Reading a nanobody interface on the acetylase RimI

A binder at this site must cover two kinds of surface at once. The target, the ribosomal protein S18 acetylase RimI from Mucilaginibacter, presents a strand from L6 to P10, with exposed backbone and an aromatic ring, beside a helix where alanine and leucine lie among polar side chains. The problem is to cover the nonpolar patches without leaving polar groups stranded. All structures were modelled, and every effect on binding was judged from a computed interface rather than measured.

Target sequence: MKSSNLYIRPFNEADRDKLKEIYLLCRIQVFYWIDSLLFTLNDFDAHTRDEDIWVAECDGGVVGFMAVWSPDAFIHHLYIDAAHRGKGIGKALLALAKQTYPSPLSLKCLVKNEAALQFYRALGWDVAEEGSDALGDYFLMKSK

Starting nanobody: EVQLVESGGGLVQAGGSLRLSCVASGIDLSEHQLAWYRQPPGNERDWVATINSSGTDYADSVKGRFTVSRDNAKNTLYLQMNSLEPEDTATYYCWDLFTEIWGQGTLVTVSS

Predicted complex (target, then binder):
Amino acid sequence: MKSSNLYIRPFNEADRDKLKEIYLLCRIQVFYWIDSLLFTLNDFDAHTRDEDIWVAECDGGVVGFMAVWSPDAFIHHLYIDAAHRGKGIGKALLALAKQTYPSPLSLKCLVKNEAALQFYRALGWDVAEEGSDALGDYFLMKSK
Amino acid sequence: EVQLVESGGGLVQAGGSLRLSCVASGIDLSEHQLAWYRQPPGNERDWVATINSSGTDYADSVKGRFTVSRDNAKNTLYLQMNSLEPEDTATYYCWDLFTEIWGQGTLVTVSS
């Protein structure tokens, strides 16, 4: 099992513009039930402030990222460019998080995001709690 | 079966150097992303360095002092540690991203 040309590394300022695009486009595409006018390029900076950002490169290009609120081992954001989904990149980012931050990791997965829910369940994540916010109903999920 | 075996740890005075090795079997290191992690006594595990065919990256706390490299012919990952400080005292582990296999670790103790 080889993930050819995949590299996961810490964020560099040169990545910022590309990550802003990935964050915007992924949220518009994935959260189809939410008014897309709610999503802007500037959301990336505001929503990742003070977080650890890990970047995935594939074939020399930035294709995704994971932002972690390290005090709680909380994965706040995990987004992969649509053209690169299904190639194990999300799993690799989570594998790095599992080794880098204390167990258990946690995250919120919106109930309507069925693809993400299936992805996390396949990796052994469990639903710990349910809740609701402005983006909709969510599951709080924990690793381990 | 995949195994990673670390070696080269020991006691060293502050300012000194050590070179750690991680010998892999069951995988071809040239095709994997490898990392060094360390766990200081009584503390959580910290990421130290990452390497694959595309590049290397380091934690801020070790930049300029530590160098990760590999020898593909020997299927071995190295961590060269220079200008060691007491805060570098830890058990050092190598880890493979794709198999998620750890080595058993090698202890480095840096005395003042």
């Amino acid at each position: 099992m080889k993930s050819s040309n995949l590299y996961i590394r810490p964020f560099n300022e040169a990545d910022r513009d590309k990550l802003k695009e990935i964050y915007l486009l992924c949220r518009i595409q994935v959260f189809y039930w939410i008014d897309s006018l709610l999503f802007t390029l500037n959301d990336f900076d505001a929503h990742t402030r003070d977080e650890d950002i890990w970047v995935a490169e594939c074939d020399g290009g930035v294709v995704g990222f994971m932002a972690v609120w390290s005090p709680d081992a909380f994965i706040h954001h995990l987004y992969i460019d649509a053209a690169h989904r299904g190639k194990g990149i999300g799993k690799a980012l989570l594998a790095l998080a599992k080794q880098t931050y204390p167990s258990p990791l946690s995250l919120k997965c919106l109930v309507k995001n069925e693809a993400a829910l299936q992805f996390y369940r396949a990796l052994g994540w469990d639903v710990a709690e349910e809740g609701s916010d402005a983006l909709g109903d969510y599951f709080l999920m924990k690793s381990k | 079966e995949v195994q990673l075996v670390e070696s080269g740890g020991g006691l060293v005075q502050a300012g000194g150097s050590l070179r750690l090795s991680c010998v892999a079997s069951g995988i071809d290191l040239s095709e994997h992303q490898l990392a060094w992690y360390r766990q200081p006594p009584g503390n959580e595990r910290d990421w130290v360095a990452t390497i694959n065919s595309s590049g290397t990256d380091y934690a801020d706390s070790v930049k300029g002092r530590f160098t990760v490299s590999r020898d593909n012919a020997k299927n071995t990952l190295y961590l060269q540690m220079n200008s060691l400080e007491p805060e570098d005292t830890a058990t050092y582990y190598c880890w493979d991203l794709f198999t998620e296999i750890w080595g058993q670790g090698t202890l480095v103790t840096v005395s003042s």

Numbering runs sequentially along each chain and follows no antibody scheme. In the starting model, the binder's Q33 and CDR2 met the target strand, while CDR3 and the framework residues Y37 and W102 lay along the helix. Each variant was made from, and compared with, the working design, meaning the best up to that point.

1. S54D placed a carboxylate in CDR2, where the serine had no steady contact with the target. Relative to the working design, predicted binding was essentially unchanged. The aspartate only grazed target S4, probably too peripheral a contact to matter, and the serine stayed.

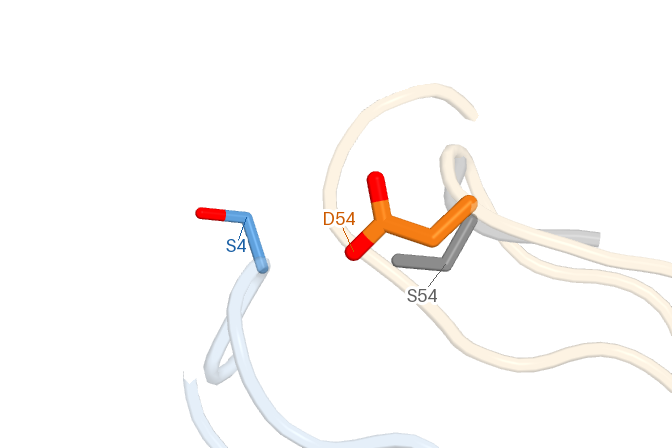
S54D near target S4, with the old side chain gray, the new one orange and target residues blue. Each close-up shows one of several predicted models, with close polar atoms joined by dashes; some don't hold up in repeat predictions, and the text doesn't count them.

2. D57E lengthened a CDR2 side chain by one methylene. The aspartate had hydrogen-bonded to target Y7 through both backbone and side chain, and had rested against Y7, R9 and P10. Predicted affinity fell steeply, and the model could not place the binder reliably. Since the charge was preserved, the likely fault was reach: a longer side chain puts its carboxylate in a different place.

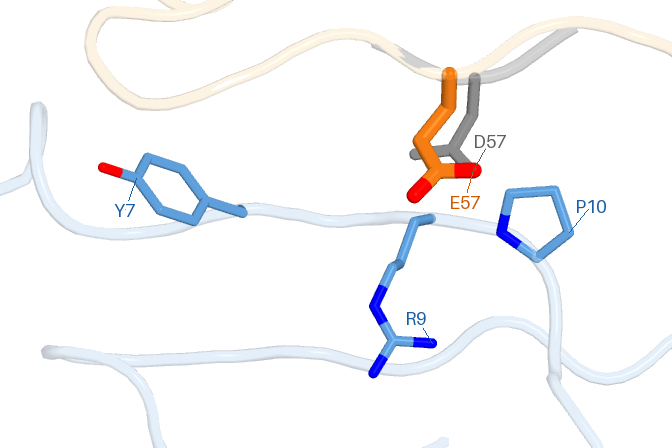
D57E with target Y7, R9 and P10.

3. D57I exchanged the same aspartate, anchored on target Y7, for a branched hydrocarbon. Modelled binding deteriorated sharply, with no dependable arrangement of the complex. Isoleucine cannot hydrogen-bond through its side chain, and presumably offered nothing to compensate beside the positive charge of target R9.

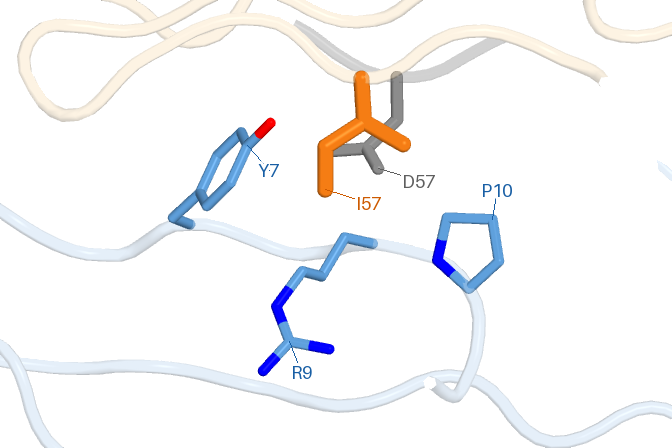
D57I with target Y7, R9 and P10.

4. E100N shortened and neutralized a CDR3 glutamate that had lain against target A95. The predicted outcome for engagement of the target was a large loss, and the binder's position became uncertain. The glutamate may have supplied both length for packing and a charge suited to nearby target K98, but this replacement could not separate the two.

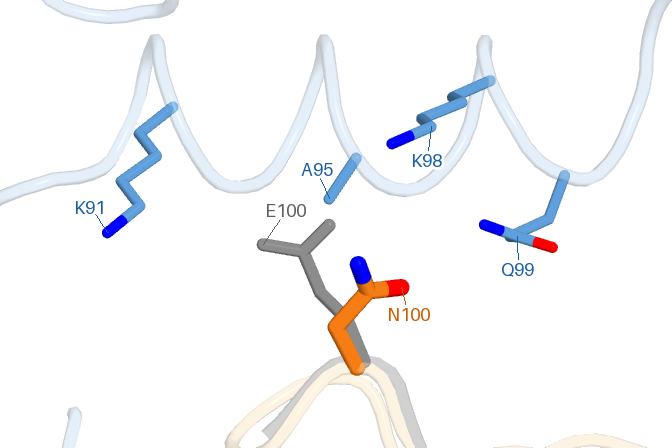
E100N laid onto the earlier design's pose, with target K91, A95, K98 and Q99.

5. D57R put a long, positive side chain in place of the aspartate that met target Y7, R9 and P10. This variant was dropped, as it was predicted to bind far worse and gave no trustworthy pose. Repulsion from target R9 may have contributed, but the simpler reading, which also covers glutamate and isoleucine, is that this spot needs a short hydrogen-bond acceptor.

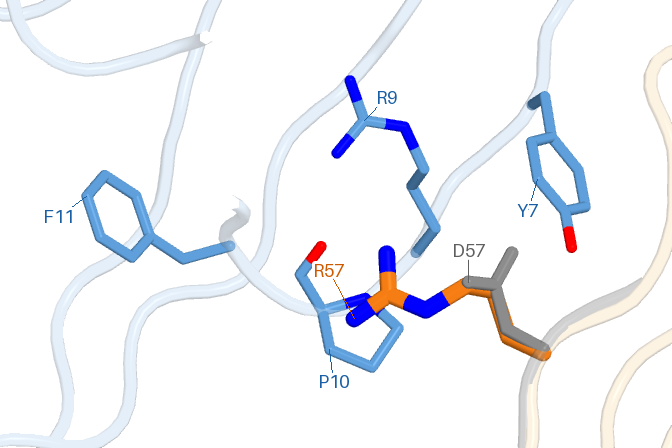
D57R laid onto the earlier design's pose, with target Y7, R9, P10 and F11.

6. E100D kept the charge but shortened the side chain that touched target A95. Against the working design, computed binding was much poorer, again without a reliable complex. Negative charge alone was therefore insufficient. Asparagine and aspartate are both a carbon shorter than glutamate, which suggests that reach along the helix mattered.

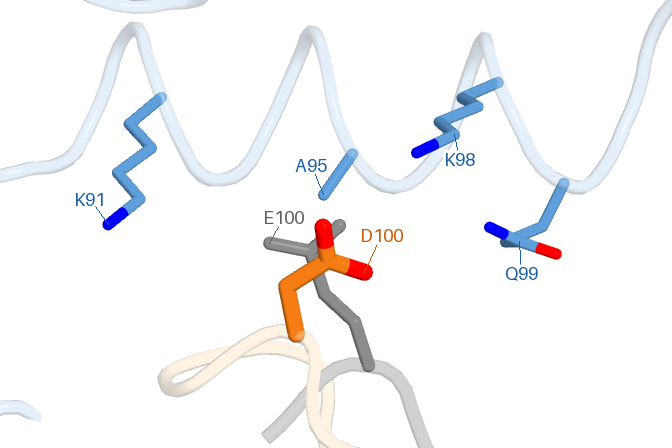
E100D with target K91, A95, K98 and Q99.

7. E31Q turned a CDR1 carboxylate into an amide of similar size. The glutamate had only brushed target K2. Predicted affinity dropped heavily, and no convincing pose emerged. So slight a contact does not explain the result, although a longer-range attraction to the lysine may have been lost. The starting sequence remained the working design.

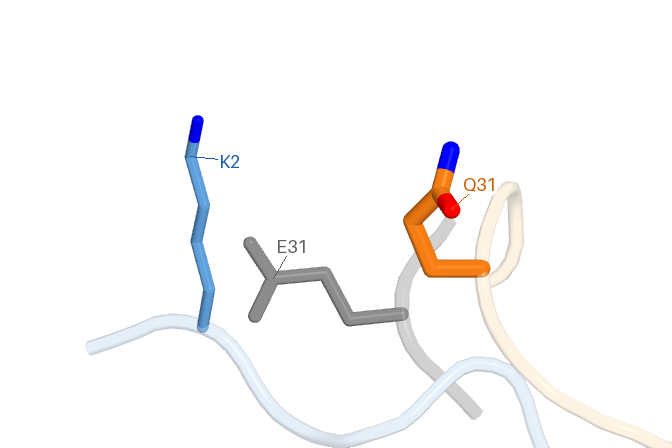
E31Q with target K2.

8. I51D+G55Q altered two CDR2 residues, each of which had made only glancing contact with target Y7. Modelled binding improved greatly, and this became the working design. Binder Q55 now packed against Y7, D51 still hardly reached it, and binder N52 lost its hydrogen bond to the backbone of target L6. The added cover over the ring was a plausible cause, though this variant alone could not assign credit.

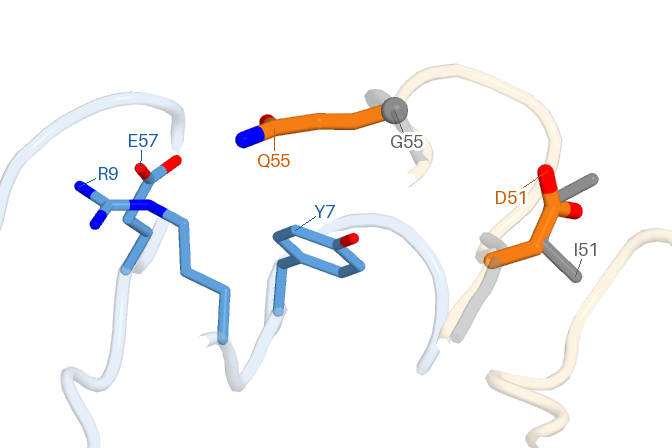
I51D+G55Q with target Y7, R9 and E57.

9. D51I restored the original isoleucine where the aspartate had been skimming target Y7. The predicted outcome was an improvement, and the replacement was carried forward. The isoleucine was just as marginal to the interface, while binder W95 gained a hydrogen bond to target Q99. Position 51 usually faces the nanobody's core, so a hydrophobic residue probably supported the loop better. The working design now differed from the start only by G55Q, which isolated that replacement as the source of the earlier gain.

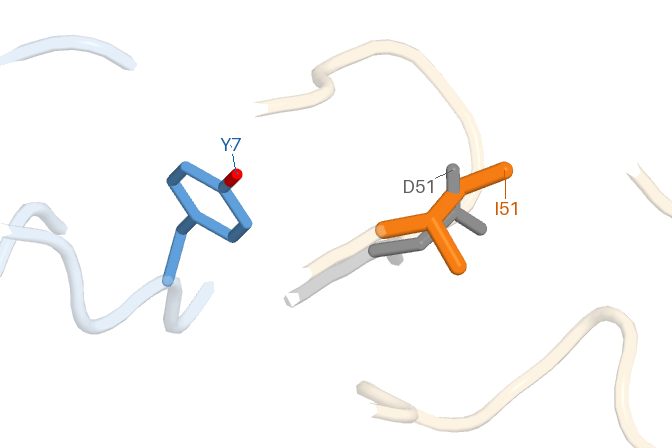
D51I with target Y7.

10. Q55N+D57Y shortened the glutamine, which packed on target Y7 and hydrogen-bonded to target E57, and put an aromatic ring in place of the aspartate held against target Y7, R9 and P10. The variant was predicted to bind far worse, had no credible pose, and was discarded. The earlier results at binder position 57 made the tyrosine a likely culprit, but the effect of Q55N by itself remained unknown.

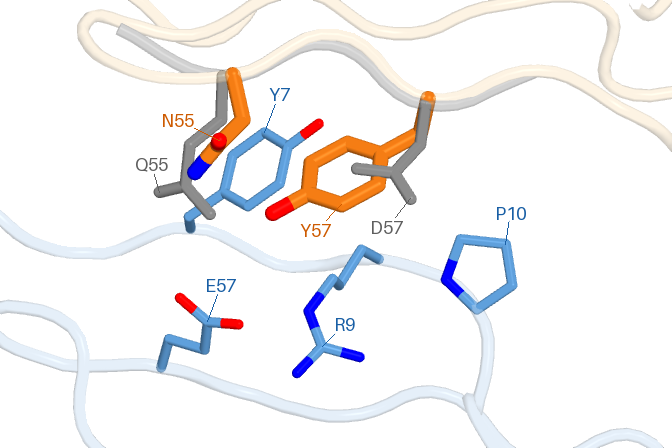
Q55N+D57Y laid onto the earlier design's pose, with target Y7, R9, P10 and E57.

11. S54D was tried again, now beside binder Q55, with the serine still lacking any stable target contact. Computed binding stayed about level with the working design. The aspartate found no steady partner either, consistent with a position facing solvent, and it was not retained.

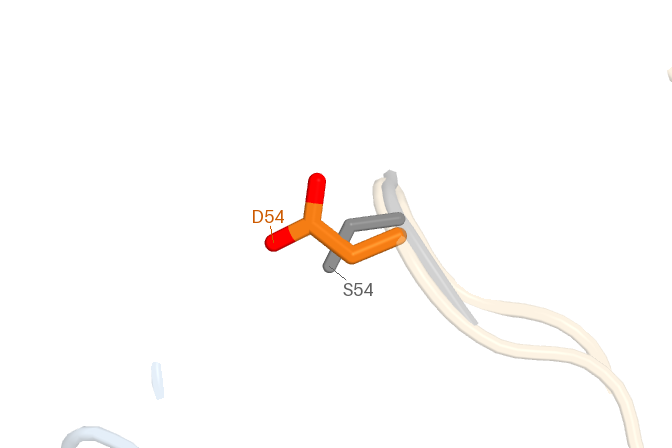
S54D, with no target residue close enough to be drawn.

12. T50S+N52D removed a methyl group from one CDR2 residue and gave another a negative charge. Both had packed against target Y7. Predicted affinity went down, and the pair was set aside. The new residues still touched Y7, so the contacts offered no clear explanation. Thinner cover of the ring or an unpaired charge could each have been responsible.

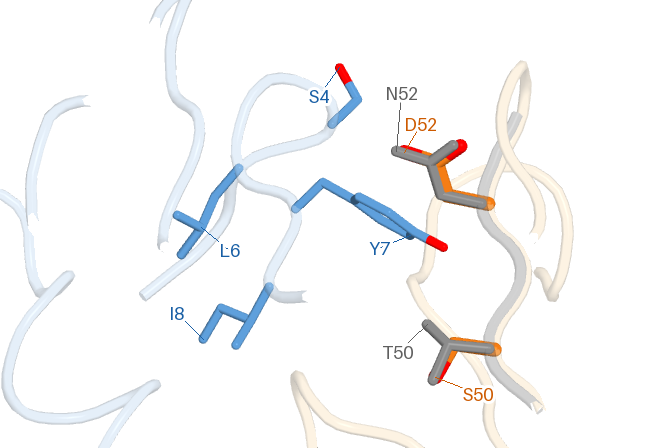
T50S+N52D with target S4, L6, Y7 and I8.

13. L97Y enlarged a CDR3 leucine that had nestled against target I8 and A92, between strand and helix. Modelled binding deteriorated severely, and the binder could not be positioned with confidence. This nonpolar recess probably had too little room for a rigid ring tipped with a hydroxyl.

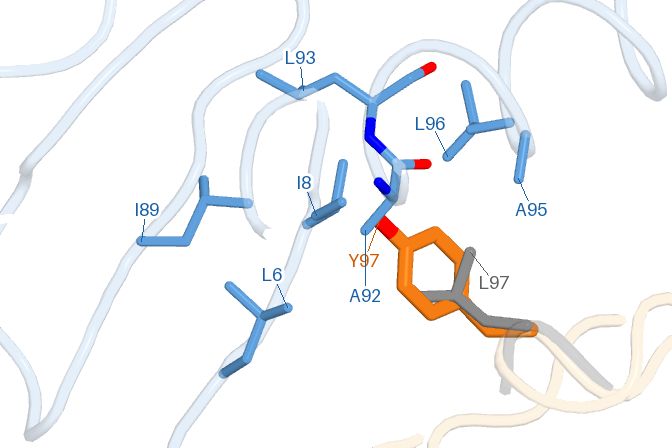
L97Y laid onto the earlier design's pose, with target L6, I8, I89, A92, L93, A95 and L96.

14. W95I replaced a CDR3 tryptophan that had covered target A95, L96 and Q99 and hydrogen-bonded to Q99. The predicted outcome was a loss, so the working design stood. The isoleucine scarcely reached Q99, and binder L97 lost its packing on target I8 and A92. Binder W102 picked up packing and a hydrogen bond with Q99, and the backbone of binder E31 bonded to target S3, but these apparently did not offset the unseated leucine.

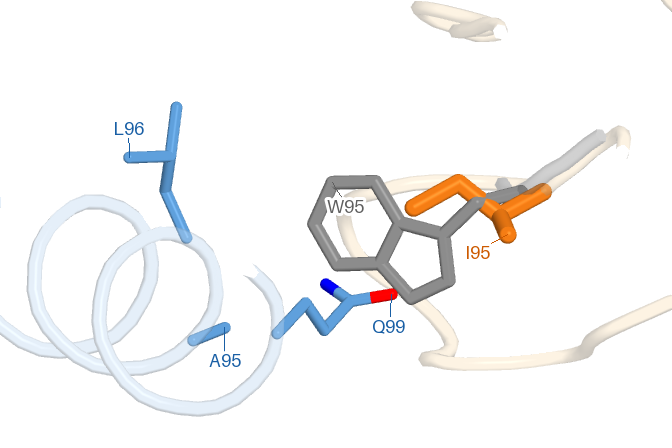
W95I with target A95, L96 and Q99.

15. W95S put a small polar residue in place of the same tryptophan over target A95, L96 and Q99. This variant was predicted to bind better and was kept. The serine itself made little contact, just grazing Q99. However, binder R45 gained a hydrogen bond to the backbone of target K98, the backbone of binder D96 bonded to Q99, and binder L97 traded target A92 for A95 while keeping I8. Serine perhaps let its neighbors settle against the helix, whereas branched isoleucine gave up the tryptophan's contacts without allowing that adjustment.

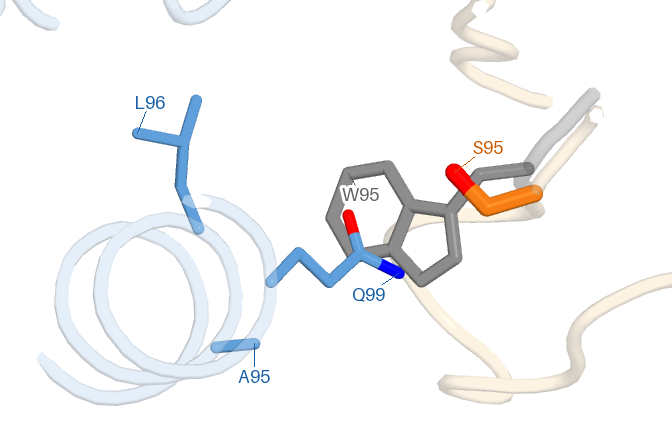
W95S with target A95, L96 and Q99.

The best design overall was G55Q+W95S, with a confidently modelled interface and predicted binding far better than at the start.

Final nanobody: EVQLVESGGGLVQAGGSLRLSCVASGIDLSEHQLAWYRQPPGNERDWVATINSSQTDYADSVKGRFTVSRDNAKNTLYLQMNSLEPEDTATYYCSDLFTEIWGQGTLVTVSS

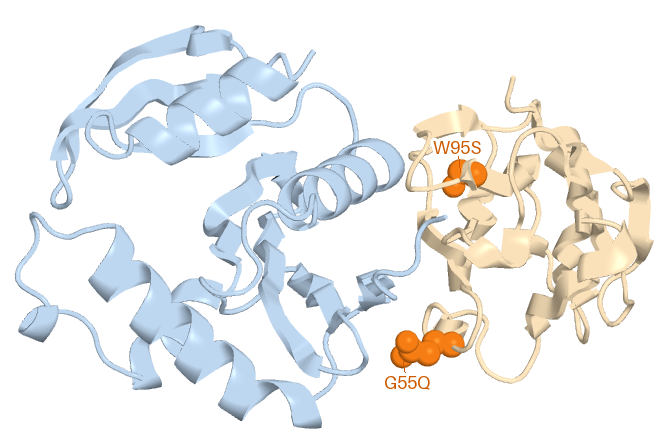
The whole final complex, with the target pale blue, the binder pale orange and the side chains that differ from the start as orange spheres.

On the target strand, the predictions favor close cover of Y7: a short aspartate at binder position 57, a glutamine at 55 that also reaches target E57, and the T50 and N52 pair, backed by hydrophobic I51. Toward the helix, they favor leucine at binder 97 against target I8, A95 and L96, and a full-length glutamate at 100, which formed a salt bridge with target K98 in the final model. At binder 95 they prefer small, polar serine to tryptophan, and tryptophan to isoleucine. Binder Q33, Y37, E44, R45, W47 and W102 also contacted the target but were never varied, while position 54 accepted serine or aspartate equally. The predictions argue against lengthening D57 or removing its carboxylate, shortening E100, neutralizing E31 and putting tyrosine at 97. Here, even a replacement that preserved charge could be costly if it changed reach.